Fitting an antibody to 4-carboxymuconolactone decarboxylase

This site on bacterial 4-carboxymuconolactone decarboxylase poses a problem of mixed chemistry. A loop rich in valine and proline lies among helices bearing charged side chains, so a binder must cover a greasy surface without stranding polar groups away from water.

Target sequence: MTEGEAMSDSNRRARGAAMLQKVYAGIVPVPPEGKSAFADLMLEQLFAEVWTREALSVRDRRLLTMGVIAALGETNTWGIQVRAALANGELTAEQAREALIHLAQYAGYPRASGLLPVTEEAIAAANDAKS

Starting antibody Fv: VH: QVQLVESGPEMRKPGESLKISCKTSGYTSDAFFIAWVRQLPGKGLQWMGIINLENGNARYHPSVQGHVTMSTDSSLTTAYLQWSSLKASDTGIYYCARLAYYDPDTEDTGSWGQGTLVTVSS VL: DIQLTQSPDSLAVSLGERATINCKSSQSLLFKMYNLQALAWYQHKSGQPPKLLFFWADARISGVSDRFSGSGSGTDFTLTIDNLQAEDVALYYCQHLYYEHSNFGQGTKLEIK

This is the structural model for those sequences.
């Protein structure tokens, strides 16, 4: 392993860690290196190399990601995204509700309806943190 | 490696205002989160909240919501914790801490300030 | 809001023996995105800031003695200190890593018997 290769790997992971913290508004901690290969790749590829690309903003990438999550009906990951979007000021509460309304048209009401209480819980948590 | 240096000890009377600081140095990033943690007399560590130094957005634990304000300076390198009206029950040690993560190249395990003793008494 | 309860509140252990500190959370700390346990352990000595020992339940921080170990999952977690040394006398805290309300446990005081 050359010195240049080690510096490149460090730079990538550090970029990934910073982007992960930014994307999740400091709500989600950075995973430890070497404990999960899945998490290592996520940090070093997804966050370091994809989320950092400037052609789409963090907000735009979040909305695309929320679309996938809604189609899968994943309540926990949806809740994390809404909390992060509110904490970052990317979405208002009204816009978070509107995102769910919009996505329900494409994902279907049965699958999307489970996301409604999670959305309201995230909005309530954000209001409590601010007040 | 990031270092956090807190302002010195403070003595105040109930009802007075106070602003303490946590100055960061060494490392700058696109996102930089500082938590405030206090230890009141005879109590354990209590997480108070967190601020994003990049944009000044803060989140508060309900137990201190409305009682304290977190902010940052225009250079985005200093986190502040302030009270508009101190209570005797605010007496304690106040730590700032960077969100911890491990980076093998910098060995960054997160950083804590040295603590600021705040004494509020008549 | 996730609450953490440590046991015991106070523990006295002879030098060279094993100290065991437990932390129980009010709900699972499994962070599904990583399949890791969102819990940290801290050591706090008088006159010093808290020192991080373990991140993600069992990921030892560089410079922490291998006499320390972290384990557990879900709602039940353990910090173990083998071959107890005088310098290990401190308060010990668990903390969950959900940084909306990142509560600490109430702490465990470790003393030499």
């Amino acid at each position: 392993m050359t010195e240049g290769e080690a510096m490149s790997d460090s730079n990538r992971r550090a970029r990934g860690a910073a982007m992960l913290q930014k994307v999740y508004a400091g709500i989600v901690p950075v995973p430890p290196e070497g404990k999960s290969a899945f998490a290592d790749l996520m940090l070093e590829q997804l966050f370091a190399e994809v989320w950092t690309r400037e052609a789409l903003s963090v907000r735009d990438r979040r909305l695309l990601t929320m679309g996938v999550i809604a189609a899968l009906g994943e309540t926990n990951t949806w809740g994390i995204q809404v909390r992060a979007a509110l904490a970052n000021g990317e979405l208002t509460a009204e816009q978070a509700r509107e995102a769910l309304i919009h996505l329900a048209q494409y994902a279907g009401y049965p699958r999307a309806s489970g996301l409604l209480p999670v959305t309201e819980e995230a909005i309530a948590a954000a209001n409590d943190a601010k007040s | 490696q990031v270092q956090l240096v807190e302002s010195g000890p403070e003595m105040r009377k109930p009802g007075e205002s106070l602003k303490i600081s946590c100055k960061t140095s060494g490392y700058t990033s696109d996102a930089f989160f500082i938590a405030w943690v206090r230890q009141l007399p005879g109590k354990g560590l209590q997480w108070m909240g967190i601020i994003n130094l990049e944009n000044g957005n803060a989140r508060y634990h309900p137990s201190v919501q409305g009682h304290v304000t977190m902010s940052t300076d225009s250079s985005l390198t200093t986190a502040y914790l302030q009270w508009s009206s101190l209570k005797a029950s605010d007496t304690g040690i106040y730590y700032c801490a960077r969100l911890a993560y491990y980076d093998p190249d910098t060995e960054d395990t997160g950083s804590w300030g040295q603590g600021t003793l705040v004494t509020v008494s008549s | 809001d996730i609450q953490l309860t440590q046991s015991p509140d106070s523990l006295a252990v002879s030098l060279g023996e094993r100290a065991t500190i437990n932390c129980k959370s009010s709900q699972s700390l499994l962070f599904k995105m990583y399949n890791l346990q969102a819990l940290a352990w801290y050591q706090h000595k008088s006159g010093q800031p808290p020192k991080l020992l373990f991140f993600w339940a069992d990921a030892r921080i560089s410079g922490v003695s291998d006499r320390f170990s972290g384990s557990g999952s879900g709602t039940d977690f353990t910090l173990t200190i083998d071959n107890l040394q005088a310098e290990d006398v401190a308060l010990y805290y668990c903390q969950h890593l959900y940084y909306e309300h990142s509560n600490f446990g109430q702490g465990t005081k470790l003393e030499i018997k």

All structures and binding outcomes here come from computation, not experiment. Binder residues are marked HC (heavy chain) or LC (light chain), unmarked residues are the target's, and numbering is sequential along each chain.

Trial 1 puts phenylalanine in place of both HC Arg59, which hydrogen-bonds to the Ala25 backbone and touches Ala129, and HC Leu99, which rests on Gly26. Predicted binding is reduced. HC Phe59 lies against Ala87 and Ala129, while HC Phe99 only grazes the target. The lost hydrogen bond may matter, though either substitution could be responsible.

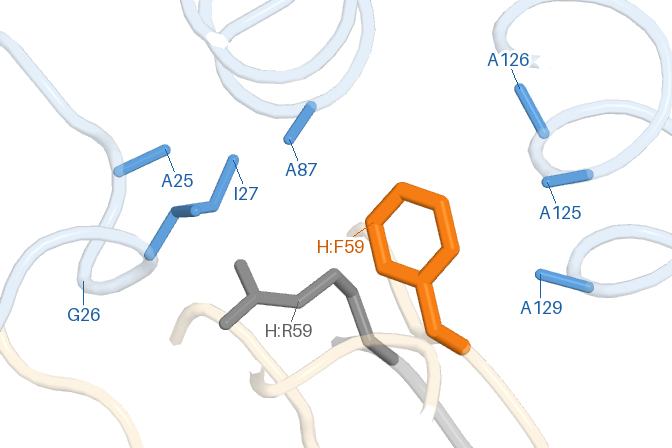
Phenylalanine in place of HC Arg59 near Ala25, Ala87 and Ala129, with the old side chain gray, the new orange and the target blue. The close-ups each come from a single predicted structure, whose polar contacts are dashed; the description keeps to bonds found in a majority of the models.

Trial 2 tests valine in place of HC Tyr101, which contacts Val30, and serine in place of LC Ala59, which brushes Pro32 and Lys35. The pair is predicted to be neutral, and the starting sequence remains the working design. The serine hydrogen-bonds to Lys35 and the valine loses Val30, so gain and loss may cancel.

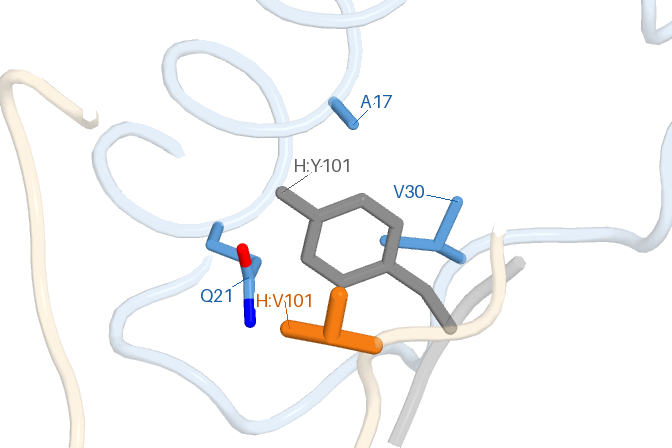
Valine in place of HC Tyr101, with Ala17, Gln21 and Val30.

Trial 3 puts aspartate in place of HC Tyr101, the Val30 contact, and glycine in place of HC Tyr102, which has no stable partner. Computed binding goes up, and both substitutions enter the working design. The aspartate makes little contact, but backbone hydrogen bonds form from HC Gly102 to Glu33 and from HC Ala100 to Gln21. Shedding two bulky rings may let this loop's main chain approach the target.

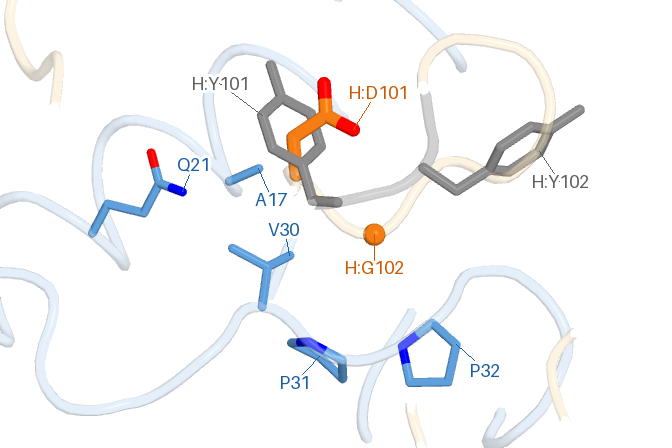
Aspartate and glycine in place of HC Tyr101 and HC Tyr102, with Gln21, Val30 and Pro32.

Trial 4 tries asparagine in place of HC Phe33, which covers Gln21, Ala25 and Gly26, and glutamate in place of LC Asp58, now only skimming Lys35. Predicted affinity decreases. The asparagine keeps only Gln21 and the glutamate finds no lasting partner. A small polar amide probably cannot replace the ring's broad face.

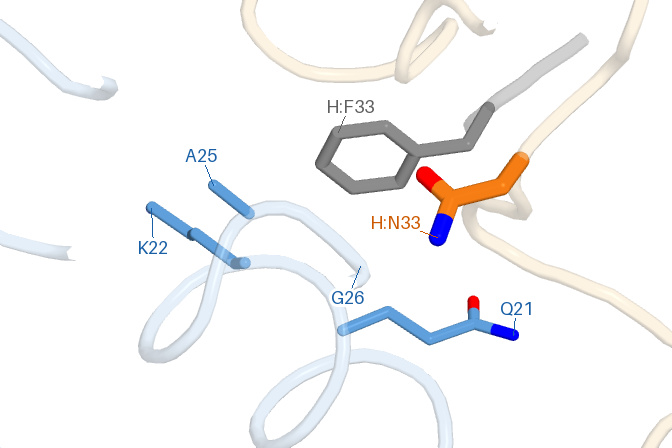
Asparagine in place of HC Phe33, with Gln21, Ala25 and Gly26.

Trial 5 sets aspartate in place of HC Gly102, backbone-bonded to Glu33, and tryptophan in place of LC Tyr99, which touches Ile27 and hydrogen-bonds to Asn76. The combination is predicted to be deleterious. The aspartate meets Val30 and the tryptophan Arg83, packing that apparently fails to repay two lost hydrogen bonds.

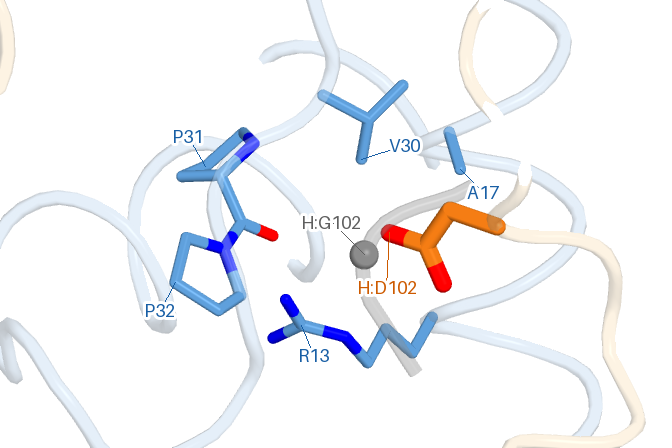
Aspartate in place of HC Gly102, with Arg13, Val30 and Pro32.

Trial 6 puts arginine in place of HC Glu54, salt-bridged to Lys22, and methionine in place of LC Phe31, which sits on Val28. Computed binding goes down. Methionine keeps Val28 and adds Pro29, whereas arginine holds nothing. Reversing the charge beside a lysine is a plausible cause, though it is not tested alone.

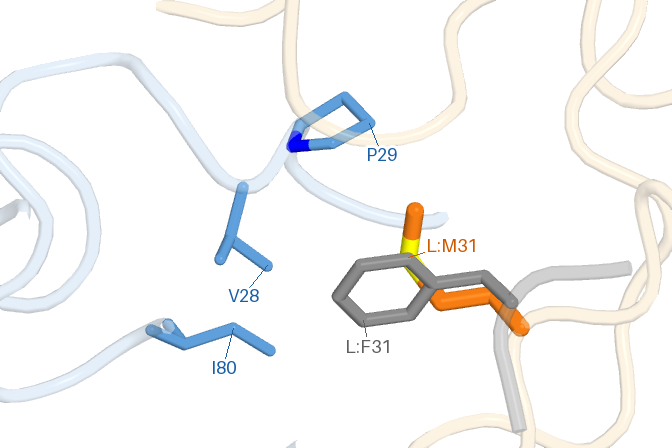
Methionine in place of LC Phe31, with Val28, Pro29 and Ile80.

Trial 7 restores tyrosine in place of the lightly engaged HC Asp101 and adds arginine in place of LC Tyr34, which contacts Pro31 and Met42 and hydrogen-bonds to the Pro29 backbone. Predicted affinity decreases sharply. Both new residues merely graze the target, and the Pro29 bond is gone. A charged group likely suits this nonpolar patch poorly.

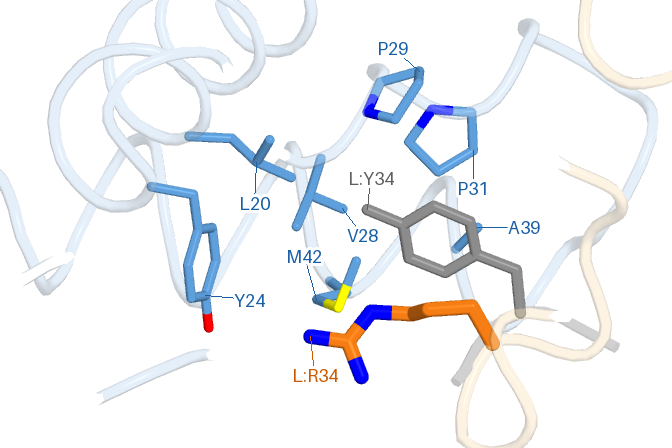
Arginine in place of LC Tyr34, with Tyr24, Pro29, Pro31 and Met42.

Trial 8 pairs arginine in place of that same LC Tyr34 with isoleucine in place of LC Leu97, which leans on Pro29. Predicted binding is greatly reduced. The complex cannot be modelled reliably, so there are no contacts to interpret, but the arginine shared with trial 7 is the natural suspect.

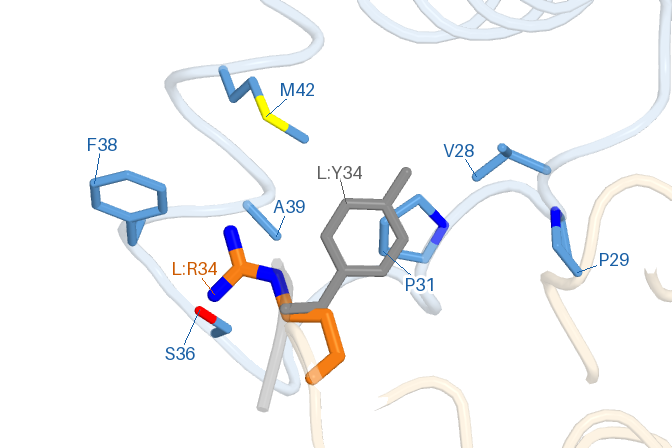
Arginine in place of LC Tyr34, with Val28, Pro31, Ala39 and Met42.

Trial 9 introduces lysine in place of HC Pro104, which brushes Glu33, and leucine in place of LC Tyr98, which lacks a steady contact. Predicted binding is improved, and the working design takes both. Lysine has no stable partner and leucine only skims Ile27 and Pro29, so direct contacts explain little. The effect may be indirect: neighboring LC Tyr99 gains a backbone hydrogen bond with Ile27 and contact with Arg83, and LC Glu100 reaches Ala125.

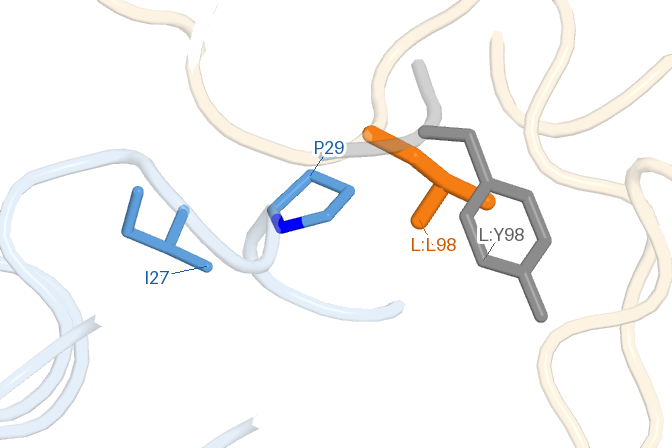
Leucine in place of LC Tyr98, with Ile27 and Pro29.

Trial 10 puts phenylalanine in place of HC Arg59, now bonded to the Ala25 and Gly26 backbones, and asparagine in place of LC Tyr34, which engages Val28, Pro29, Pro31 and Met42. Computed binding goes down steeply. The binder shifts, with the phenylalanine against the helices bearing Ala87 and Ala125 and the asparagine scarcely in contact. Two anchors on the target loop seem to be lost at once.

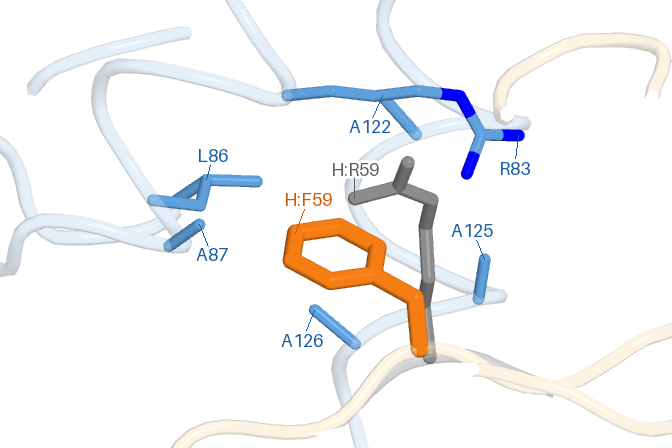
Phenylalanine in place of HC Arg59 near Arg83, Ala87 and Ala125, with the old binder laid onto the new pose.

Trial 11 uses threonine in place of both HC Leu99, which touches Gln21 and bonds to it through the backbone, and LC Ala59, which contacts Pro32. The pair is predicted to be damaging. LC Thr59 keeps Pro32 and adds a hydrogen bond to Lys35, but HC Thr99 nearly lets go of Gln21, probably the larger effect.

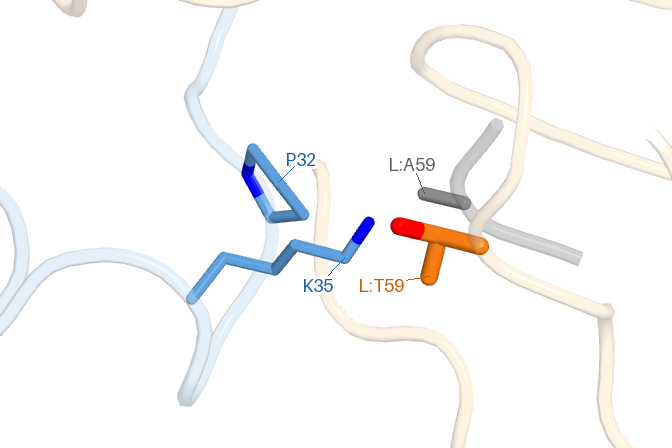
Threonine in place of LC Ala59, with Pro32 and Lys35.

Trial 12 tests tryptophan in place of HC Arg59, the partner of Ala25 and Gly26, and isoleucine in place of HC Gly102, now loosely beside Arg13 and Val30 through Glu33. Predicted affinity decreases greatly. No trustworthy binding arrangement emerges, so crowding by the bulky side chains is only a conjecture.

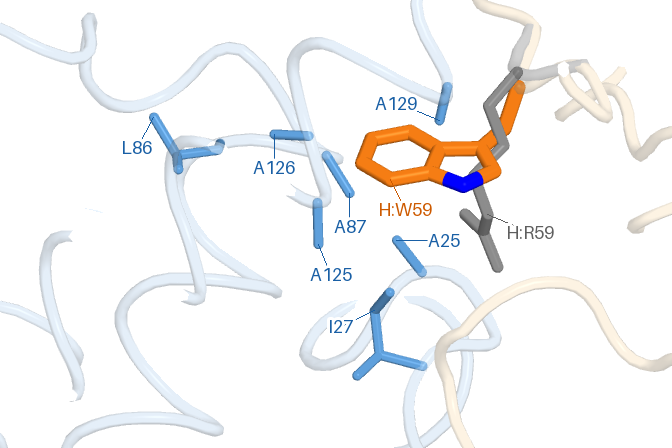
Tryptophan in place of HC Arg59 near Ala25, Ala87 and Ala129, with the variant laid onto the earlier design's pose.

Trial 13 sets threonine in place of HC Arg59, bonded to Ala25 and Gly26, and valine in place of HC Leu99, on Gln21. Together they are predicted to be strongly deleterious. Both make only faint contact, and the hydrogen bonds to all three residues disappear. The shorter, branched side chains presumably lack the reach.

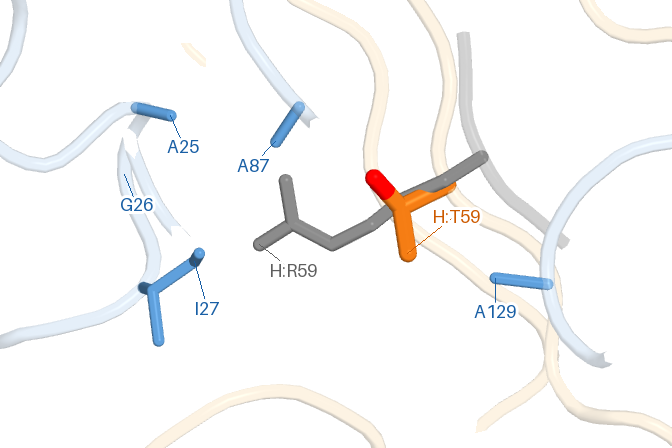
Threonine in place of HC Arg59, with Ala25, Gly26 and Ala129.

Trial 14 puts isoleucine in place of LC Phe31, which contacts Val28 and Ile80, and tyrosine in place of LC Glu100, which salt-bridges Arg83 and touches Ile27, Ala125 and Ala129. Predicted binding is reduced. Isoleucine trades Ile80 for Pro29, while tyrosine adds Ala126 and bonds to the Arg83 backbone. These gains may not offset losing Ile80 and the charge pair.

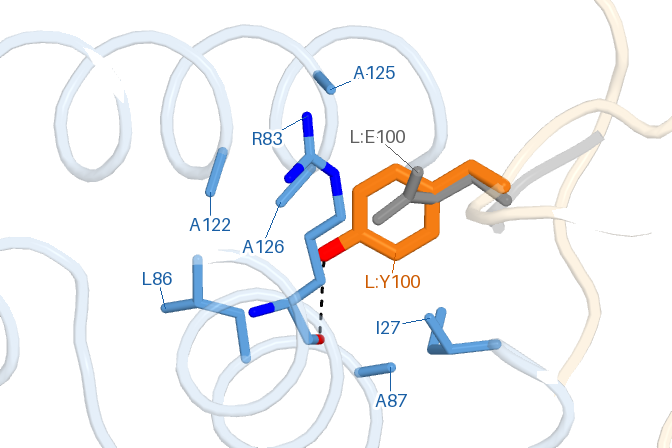
Tyrosine in place of LC Glu100, with Ile27, Arg83 and Ala125.

The best design is therefore that of trial 9, carrying HC Asp101, HC Gly102, HC Lys104 and LC Leu98. Its predicted binding is greatly improved over the start, and its interface is modelled with confidence.

Final sequence: VH: QVQLVESGPEMRKPGESLKISCKTSGYTSDAFFIAWVRQLPGKGLQWMGIINLENGNARYHPSVQGHVTMSTDSSLTTAYLQWSSLKASDTGIYYCARLADGDKDTEDTGSWGQGTLVTVSS VL: DIQLTQSPDSLAVSLGERATINCKSSQSLLFKMYNLQALAWYQHKSGQPPKLLFFWADARISGVSDRFSGSGSGTDFTLTIDNLQAEDVALYYCQHLLYEHSNFGQGTKLEIK

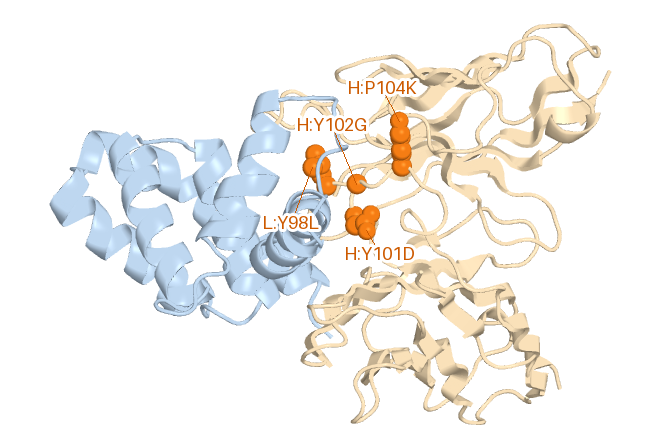
The final complex, with the target pale blue, the binder pale orange and the changed side chains as orange spheres.

The predictions favor a binder that covers the target loop while hydrogen-bonding to its backbone. Aromatic LC Tyr34 and LC Trp56 do both, and HC Arg59 supplies a long hydrogen-bond donor. Around them, the models favor nonpolar packing from HC Phe33, HC Leu99, LC Phe31 and LC Leu97, with LC Tyr99 beside Ile27 and acidic LC Glu100 facing Arg83. Small residues at HC 101 and 102 appear helpful, as does HC Lys104 together with LC Leu98. Because substitutions come in pairs, individual roles remain inferences. The predictions argue against aromatic or short residues at HC 59, arginine or asparagine at LC 34, and giving up backbone hydrogen bonds or salt bridges for extra packing.